The nanobody covered a surface of the DNA replication complex GINS protein PSF2 made of short strands, proline-rich loops and the edge of a helix. In the starting model, CDR3 reached from the strands to the helix, while CDR2 met a patch of charged and nonpolar side chains. Every structure and effect described here came from a prediction model, and no binding was measured.

Target sequence: MDPSEAEFLAEKETITIIPNFSLDKVFLIGGDLGPFNPGLPVDVPVWFALNLKQRQKCRIVPPAWMDVEKLEEMRDLERREGAFTPVPSPFYMELSKLLLNYASDNIPKADEIRTLVKDIWDTRIAKLRLSADRFISQMEAHARLDNLTLMEINTIRSFLLDSLNCMYRLRSNLQPGSSKDRADY

Starting nanobody: QVQLVESGGGLVQAGGSLRLSCAASGRTSSIANVGWFRQAPGKEREFVAAILGSEGITYYADSVKGRFTISRDNAKNTVYLQMNSLKPEDTAVYYCAAVDFYSTSASPNSMHYWGQGTQVTVSS

The two are predicted to dock like this:
């Protein structure tokens, strides 16, 4: 799955908003929206929430997991455990990017949240690279992929393809003249 | 695996005050956002107030702003709703509800845990 497909799927996720307007329920093919009442929370798809936020028609309530204390606990657990630990959403990175880009004023301590989400991602990717290295070198080991997201798996796919391409070039032949020495004066 | 128990309801005269409590037990580390809702007879359940995240950001329905205050005591895993200047229109069963921490939605409509409710009656 490429990044644009992950962002599209993340935008279908549900998020809570607090509208500043009234509107009766709207019937859509993908599901009903509303009703909307000023000051009362309501669930909408992220794409709808972002459109309303850009028009200044709502506040976005961040997902419960976008919280400094909880993300610190997740980061510390992920660093302690050898296995991948549960994540709050299969699209936690993409949801974070969307919300931090379009609704950062509605996210308390947004800069800390951005750093923590990145730290969790980097830790999981580092584990994934180590796990992939052991899998390749042992040939018989099972890779534990529990709790991995599609975007994280997609990142290892690129890493594995680059690594295999490098090994293929080394086995097939060395590039002729790739290490040519030139005698200069 | 999380239980919410409301207390503090009762009968009070208009203009009076009550404080509701919502005590959480079980895997309380798995809850993040807590809200209060109320339902008058023959009416739909409506949002009253919520306290969200570790920062304790609060939201209130317009009908209760300035009169009700939501607060949280993390050491006791308890959320309070202080209700001042009560009106007969505030008469309802009051429920507390919470969202699972790992939920991608923090909406009251997506609440995972509900209490049993406590009756508040405001006489004129």

Residues were numbered sequentially along each chain, without an antibody numbering scheme. Each variant was built on, and compared with, the best design so far, called the reference.

The first variant was A32T/P108V. Binder Ala32, in CDR1, had rested against target Ala64, while the binder's Pro108, in CDR3, had made no lasting contact. Predicted affinity fell sharply, and the model could not place the nanobody reliably. A branched threonine may have crowded Ala64, or losing the proline may have loosened CDR3, but the two effects could not be separated. The starting design remained the reference.

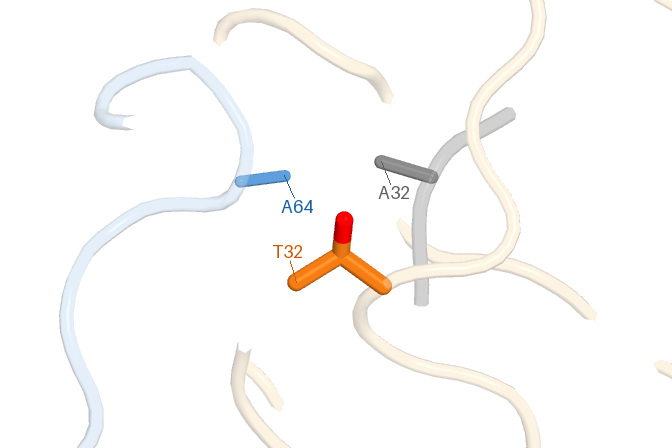
A32T beside target Ala64, with the old side chain in gray, the new one in orange and target residues in blue. Dashes in these pictures mark polar contacts in a single prediction; the text counts only contacts that most of the models share.

A106I changed a CDR3 alanine whose backbone had formed a hydrogen bond to target Thr16. Predicted binding was essentially unchanged. The isoleucine kept that bond and added side-chain contact with target Thr16, Pro41 and Val61. There was evidently room for a larger nonpolar group, but filling it brought no clear benefit, and the substitution was not kept.

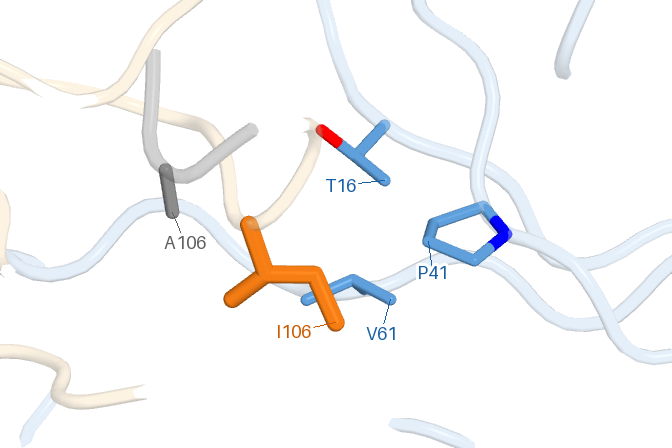
A106I with target Thr16, Pro41 and Val61, the old binder superimposed on the new pose.

In N33D/F101W, the CDR1 residue Asn33 had only grazed target Ala64, whereas Phe101 of CDR3 had lain against target Trp65, Lys70 and Met74. The pair was computed to be strongly unfavorable and was dropped. No dependable pose remained to inspect. A new negative charge at the interface could have been costly to desolvate, or the larger ring could have fitted poorly; this variant alone could not say which.

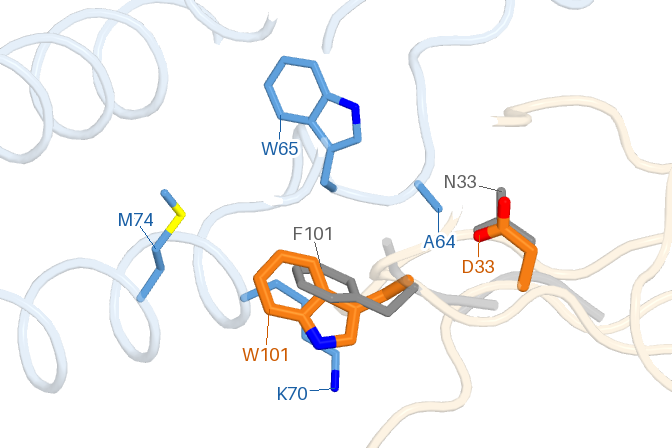
N33D/F101W with target Ala64, Trp65, Lys70 and Met74.

A106I/S107T altered neighboring CDR3 residues: Ala106, with its backbone bond to target Thr16, and Ser107, which had been hydrogen bonded to target Asp43. Predicted affinity rose, and this variant became the reference. Ile106 again met Thr16, Pro41 and Val61. Thr107 preserved the bond to Asp43 while also fitting against target Pro41, Val42 and Asp43, and binder Phe101 picked up target Pro88. Threonine keeps serine's hydroxyl and adds a methyl group, which plausibly suited a site with both polar and nonpolar parts. Since A106I alone had been neutral, the gain probably required Thr107, either by itself or together with the isoleucine.

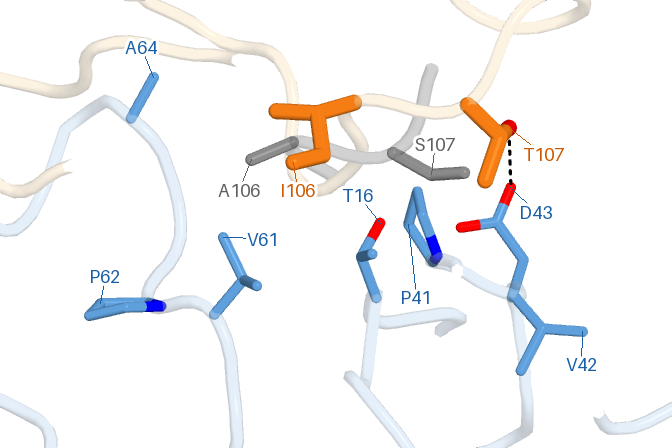
A106I/S107T among target Thr16, Pro41, Val42, Asp43, Val61, Pro62 and Ala64.

S105G removed a CDR3 side chain from a residue that, in the reference, formed hydrogen bonds to target Thr16 and Asp43. The substitution made little difference to predicted affinity and was not adopted. Glycine only brushed Thr16. Binder Thr104 also lost its bond to the backbone of target Thr14, and Ile106 lost its packing against Thr16. These contacts seemed to contribute little on balance, perhaps because water can satisfy such polar groups about as well.

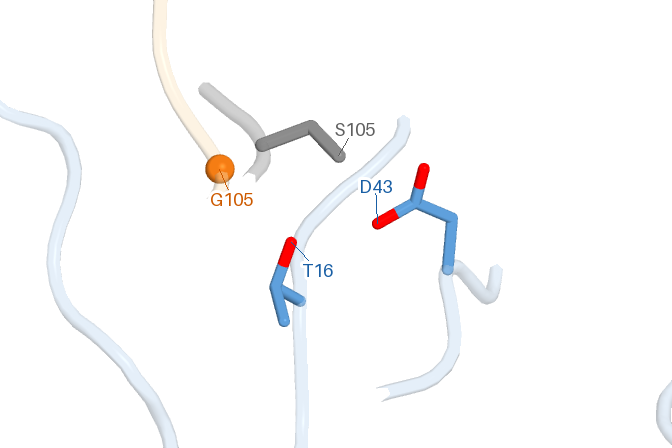
S105G next to target Thr16 and Asp43.

S105Y/T107H put aromatic rings in place of Ser105, bonded to target Thr16 and Asp43, and Thr107, which had contacted target Pro41, Val42 and Asp43. Predicted binding was much weaker, and the reference stood. The model no longer settled on a credible complex. This stretch of CDR3 lay close to the target strands, so the added bulk may not have fitted, although neither substitution could be singled out.

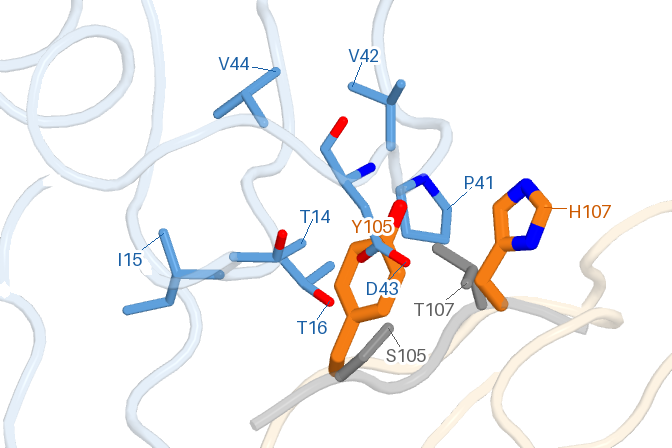
S105Y/T107H superimposed on the earlier design's pose, with target Thr14, Ile15, Thr16, Pro41, Val42, Asp43 and Val44.

G53H/E55W lay in CDR2. Gly53 had been in marginal contact with target Asp67, and Glu55 had leaned on target Pro108 and Lys109, forming a salt bridge with the lysine. The combination was predicted to weaken binding and was set aside. His53 made only glancing contact with target Asp67 and Glu69, while Trp55 kept the packing but could not form the salt bridge. Binder Ala32, Ser54 and Phe101 lost their packing against target Ala64, Glu69 and Pro88, respectively. Those scattered losses suggested that the larger residues had nudged the nanobody out of position, though the lost charge pair was another candidate.

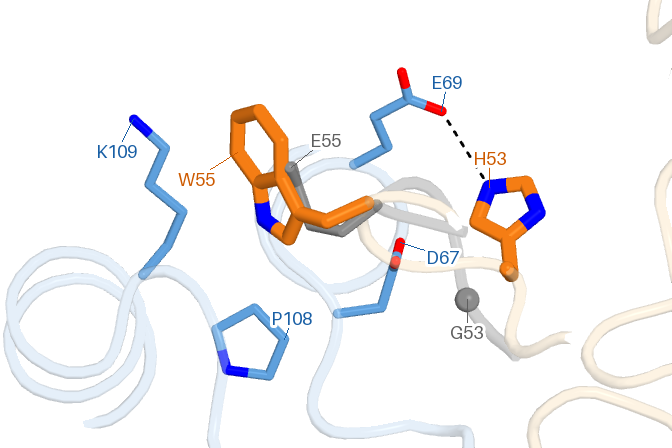
G53H/E55W with target Asp67, Glu69, Pro108 and Lys109.

F101W was then made on its own. In the reference, Phe101 had shared a main-chain hydrogen bond with target Trp65 and had sat against Trp65, Lys70, Met74 and Pro88. Predicted binding was stronger, and Trp101 was carried into the new reference. The tryptophan had the same partners and the same backbone bond, so its broader ring may simply have covered this largely nonpolar patch more fully. The result also pointed to N33D as the likelier cause of the earlier loss with N33D/F101W, with the caveat that positions 106 and 107 had since changed.

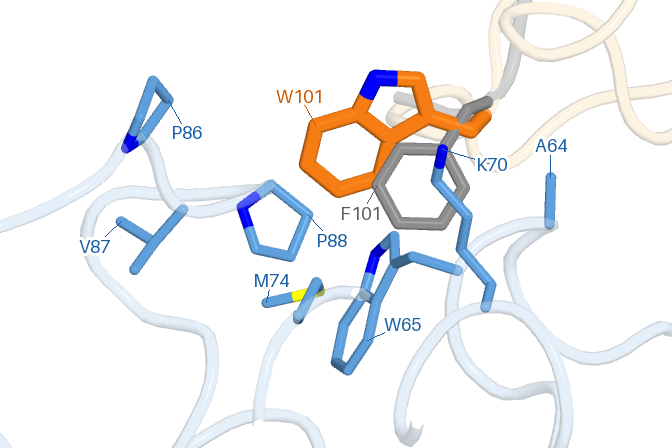
F101W with target Ala64, Trp65, Lys70, Met74, Pro86, Val87 and Pro88.

Y102F removed the hydroxyl from the adjacent CDR3 tyrosine, which had rested on target Pro88. The effect was computed to be neutral, and the tyrosine stayed. Phe102 touched target Val87 as well as Pro88, while binder Trp101 lost Pro88 and Ala32 lost target Ala64. The hydroxyl appeared dispensable, with either ring able to lie against the proline.

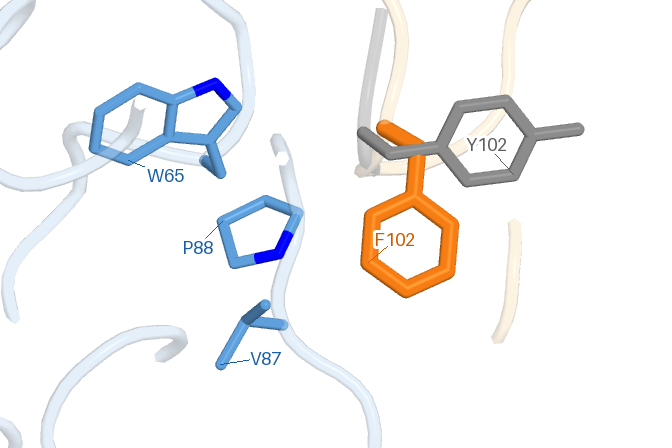
Y102F near target Trp65, Val87 and Pro88.

V99T replaced a valine near the start of CDR3 that had no persistent contact with the target. This substitution was predicted to strengthen binding, and it joined the reference. Thr99 did not engage the target either, but binder Trp101 shifted its packing from target Trp65 and Met74 to Ala64 and Asp67, keeping Lys70 and its backbone bond to Trp65. Binder Ala32 lost contact with Ala64. Threonine has nearly the shape of valine with a hydroxyl in place of a methyl, so it may have altered how the loop was supported. The contacts alone did not explain the gain.

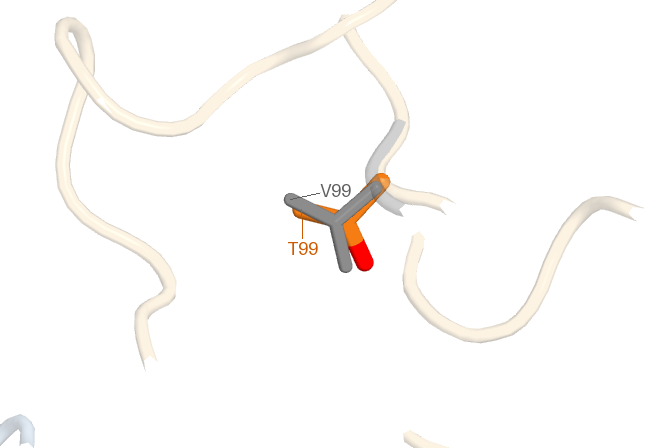
V99T, with no target residue close enough to be drawn.

W101F restored the original phenylalanine in this new setting, where Trp101 had lain against target Ala64, Asp67 and Lys70 and bonded to the backbone of Trp65. Predicted affinity fell, so tryptophan was retained. Phe101 held the backbone bond but packed only against Lys70. The smaller ring apparently covered less of the site, in agreement with the preference seen before V99T.

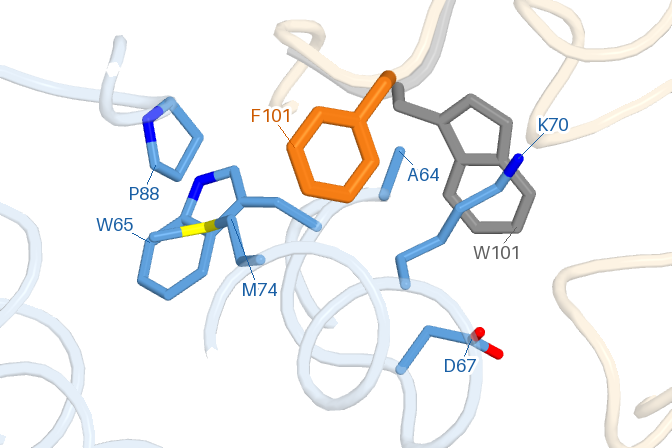
W101F with target Ala64, Trp65, Asp67, Lys70, Met74 and Pro88.

T107R exchanged the threonine that had fitted against target Pro41, Val42 and Asp43, and bonded to the aspartate, for a long, positively charged residue. Predicted binding was far weaker, and Thr107 stayed. The model gave no trustworthy placement. Although arginine could in principle pair with Asp43, it was probably too large for a site that had accepted serine and threonine. That reading also fitted the loss seen when histidine was placed here alongside Tyr105.

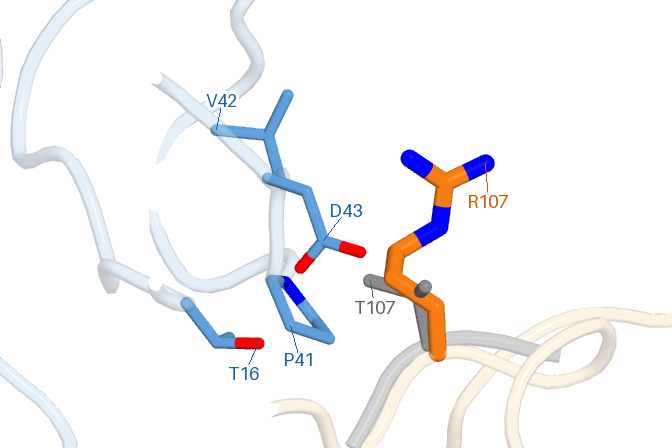
T107R with target Thr16, Pro41, Val42 and Asp43.

H112A shortened a residue late in CDR3 that had no regular partner on the target. Predicted affinity held about level, and the reference was unchanged. Alanine made no lasting contact either, suggesting that the histidine mattered little to the interface or to the loop's shape.

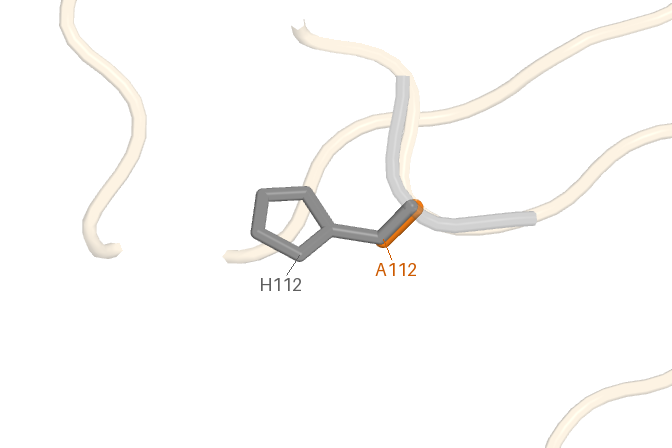
H112A, with no target residue near enough to be shown.

S105T added a methyl group to the serine that had been hydrogen bonded to target Thr16 and Asp43. Predicted binding was neither clearly stronger nor weaker, and the serine was kept. Thr105 traded those bonds for packing against target Thr14, Ile15 and Asp43. Binder Thr104 lost its main-chain bond with Thr16, and Ile106 lost contact with target Pro41. Together with the glycine result, this suggested that position 105 accepted various small residues without needing particular hydrogen bonds.

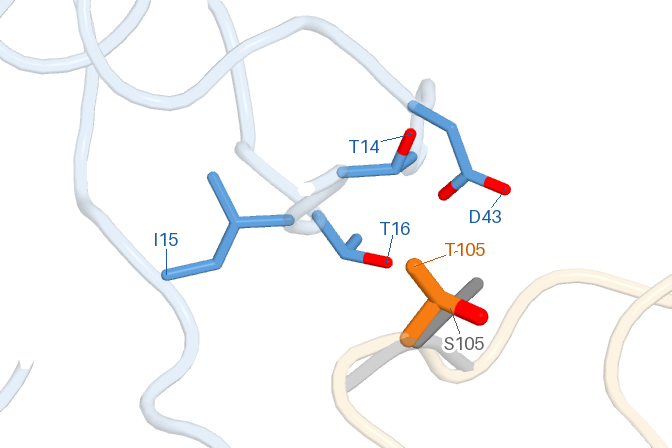
S105T with target Thr14, Ile15, Thr16 and Asp43.

E55G removed the CDR2 glutamate that had contacted target Pro108 and formed the salt bridge with Lys109. Predicted affinity scarcely moved, and the substitution was not taken forward. Gly55 made no stable contact and binder Ser54 lost its packing against target Glu69, but binder Leu52 gained target Val61 and Pro62. The salt bridge was either worth little or offset by this new packing. Its loss alone was therefore an unlikely explanation for the G53H/E55W result.

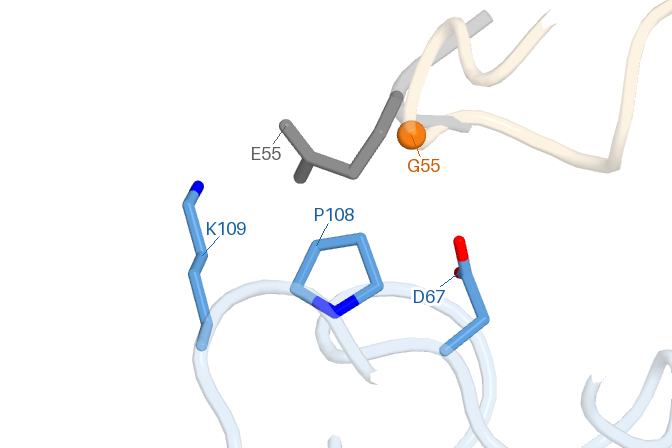
E55G with target Asp67, Pro108 and Lys109.

The best design overall carried V99T/F101W/A106I/S107T. Its predicted binding was much stronger than that of the starting nanobody, and its interface was modelled with confidence.

Final nanobody: QVQLVESGGGLVQAGGSLRLSCAASGRTSSIANVGWFRQAPGKEREFVAAILGSEGITYYADSVKGRFTISRDNAKNTVYLQMNSLKPEDTAVYYCAATDWYSTSITPNSMHYWGQGTQVTVSS

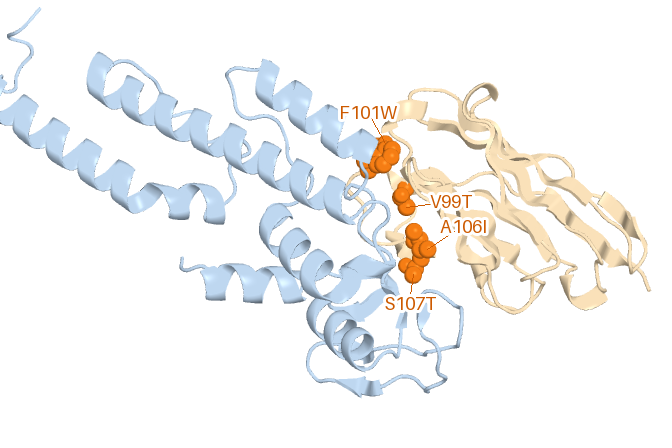
The final complex, with the target in pale blue, the binder in pale orange and the side chains that differ from the start as orange spheres.

For this target, the predictions favored a CDR3 that lay close to the surface, held by backbone hydrogen bonds from binder Trp101, Ser103, Thr104 and Ile106 to target Trp65, Ala64 and Thr16. They preferred the broad ring of tryptophan at binder position 101, against target Ala64, Asp67 and Lys70, and threonine over valine at position 99, away from the contact surface. At 107 they favored a small hydroxyl-bearing residue able to bond to target Asp43, best as threonine accompanied by a nonpolar Ile106 against target Pro41 and Val61. Binder Phe47, Ile57 and Tyr59 supplied further packing and Ser54 bonded to target Asp67, though none of these was varied.

The predictions tolerated either tyrosine or phenylalanine at binder position 102, small residues at 105, and loss of the side chain at 55 or 112. They argued against arginine at 107 and, on evidence from paired substitutions only, against bulky rings at 105/107 or 53/55, aspartate at 33, and the A32T/P108V combination.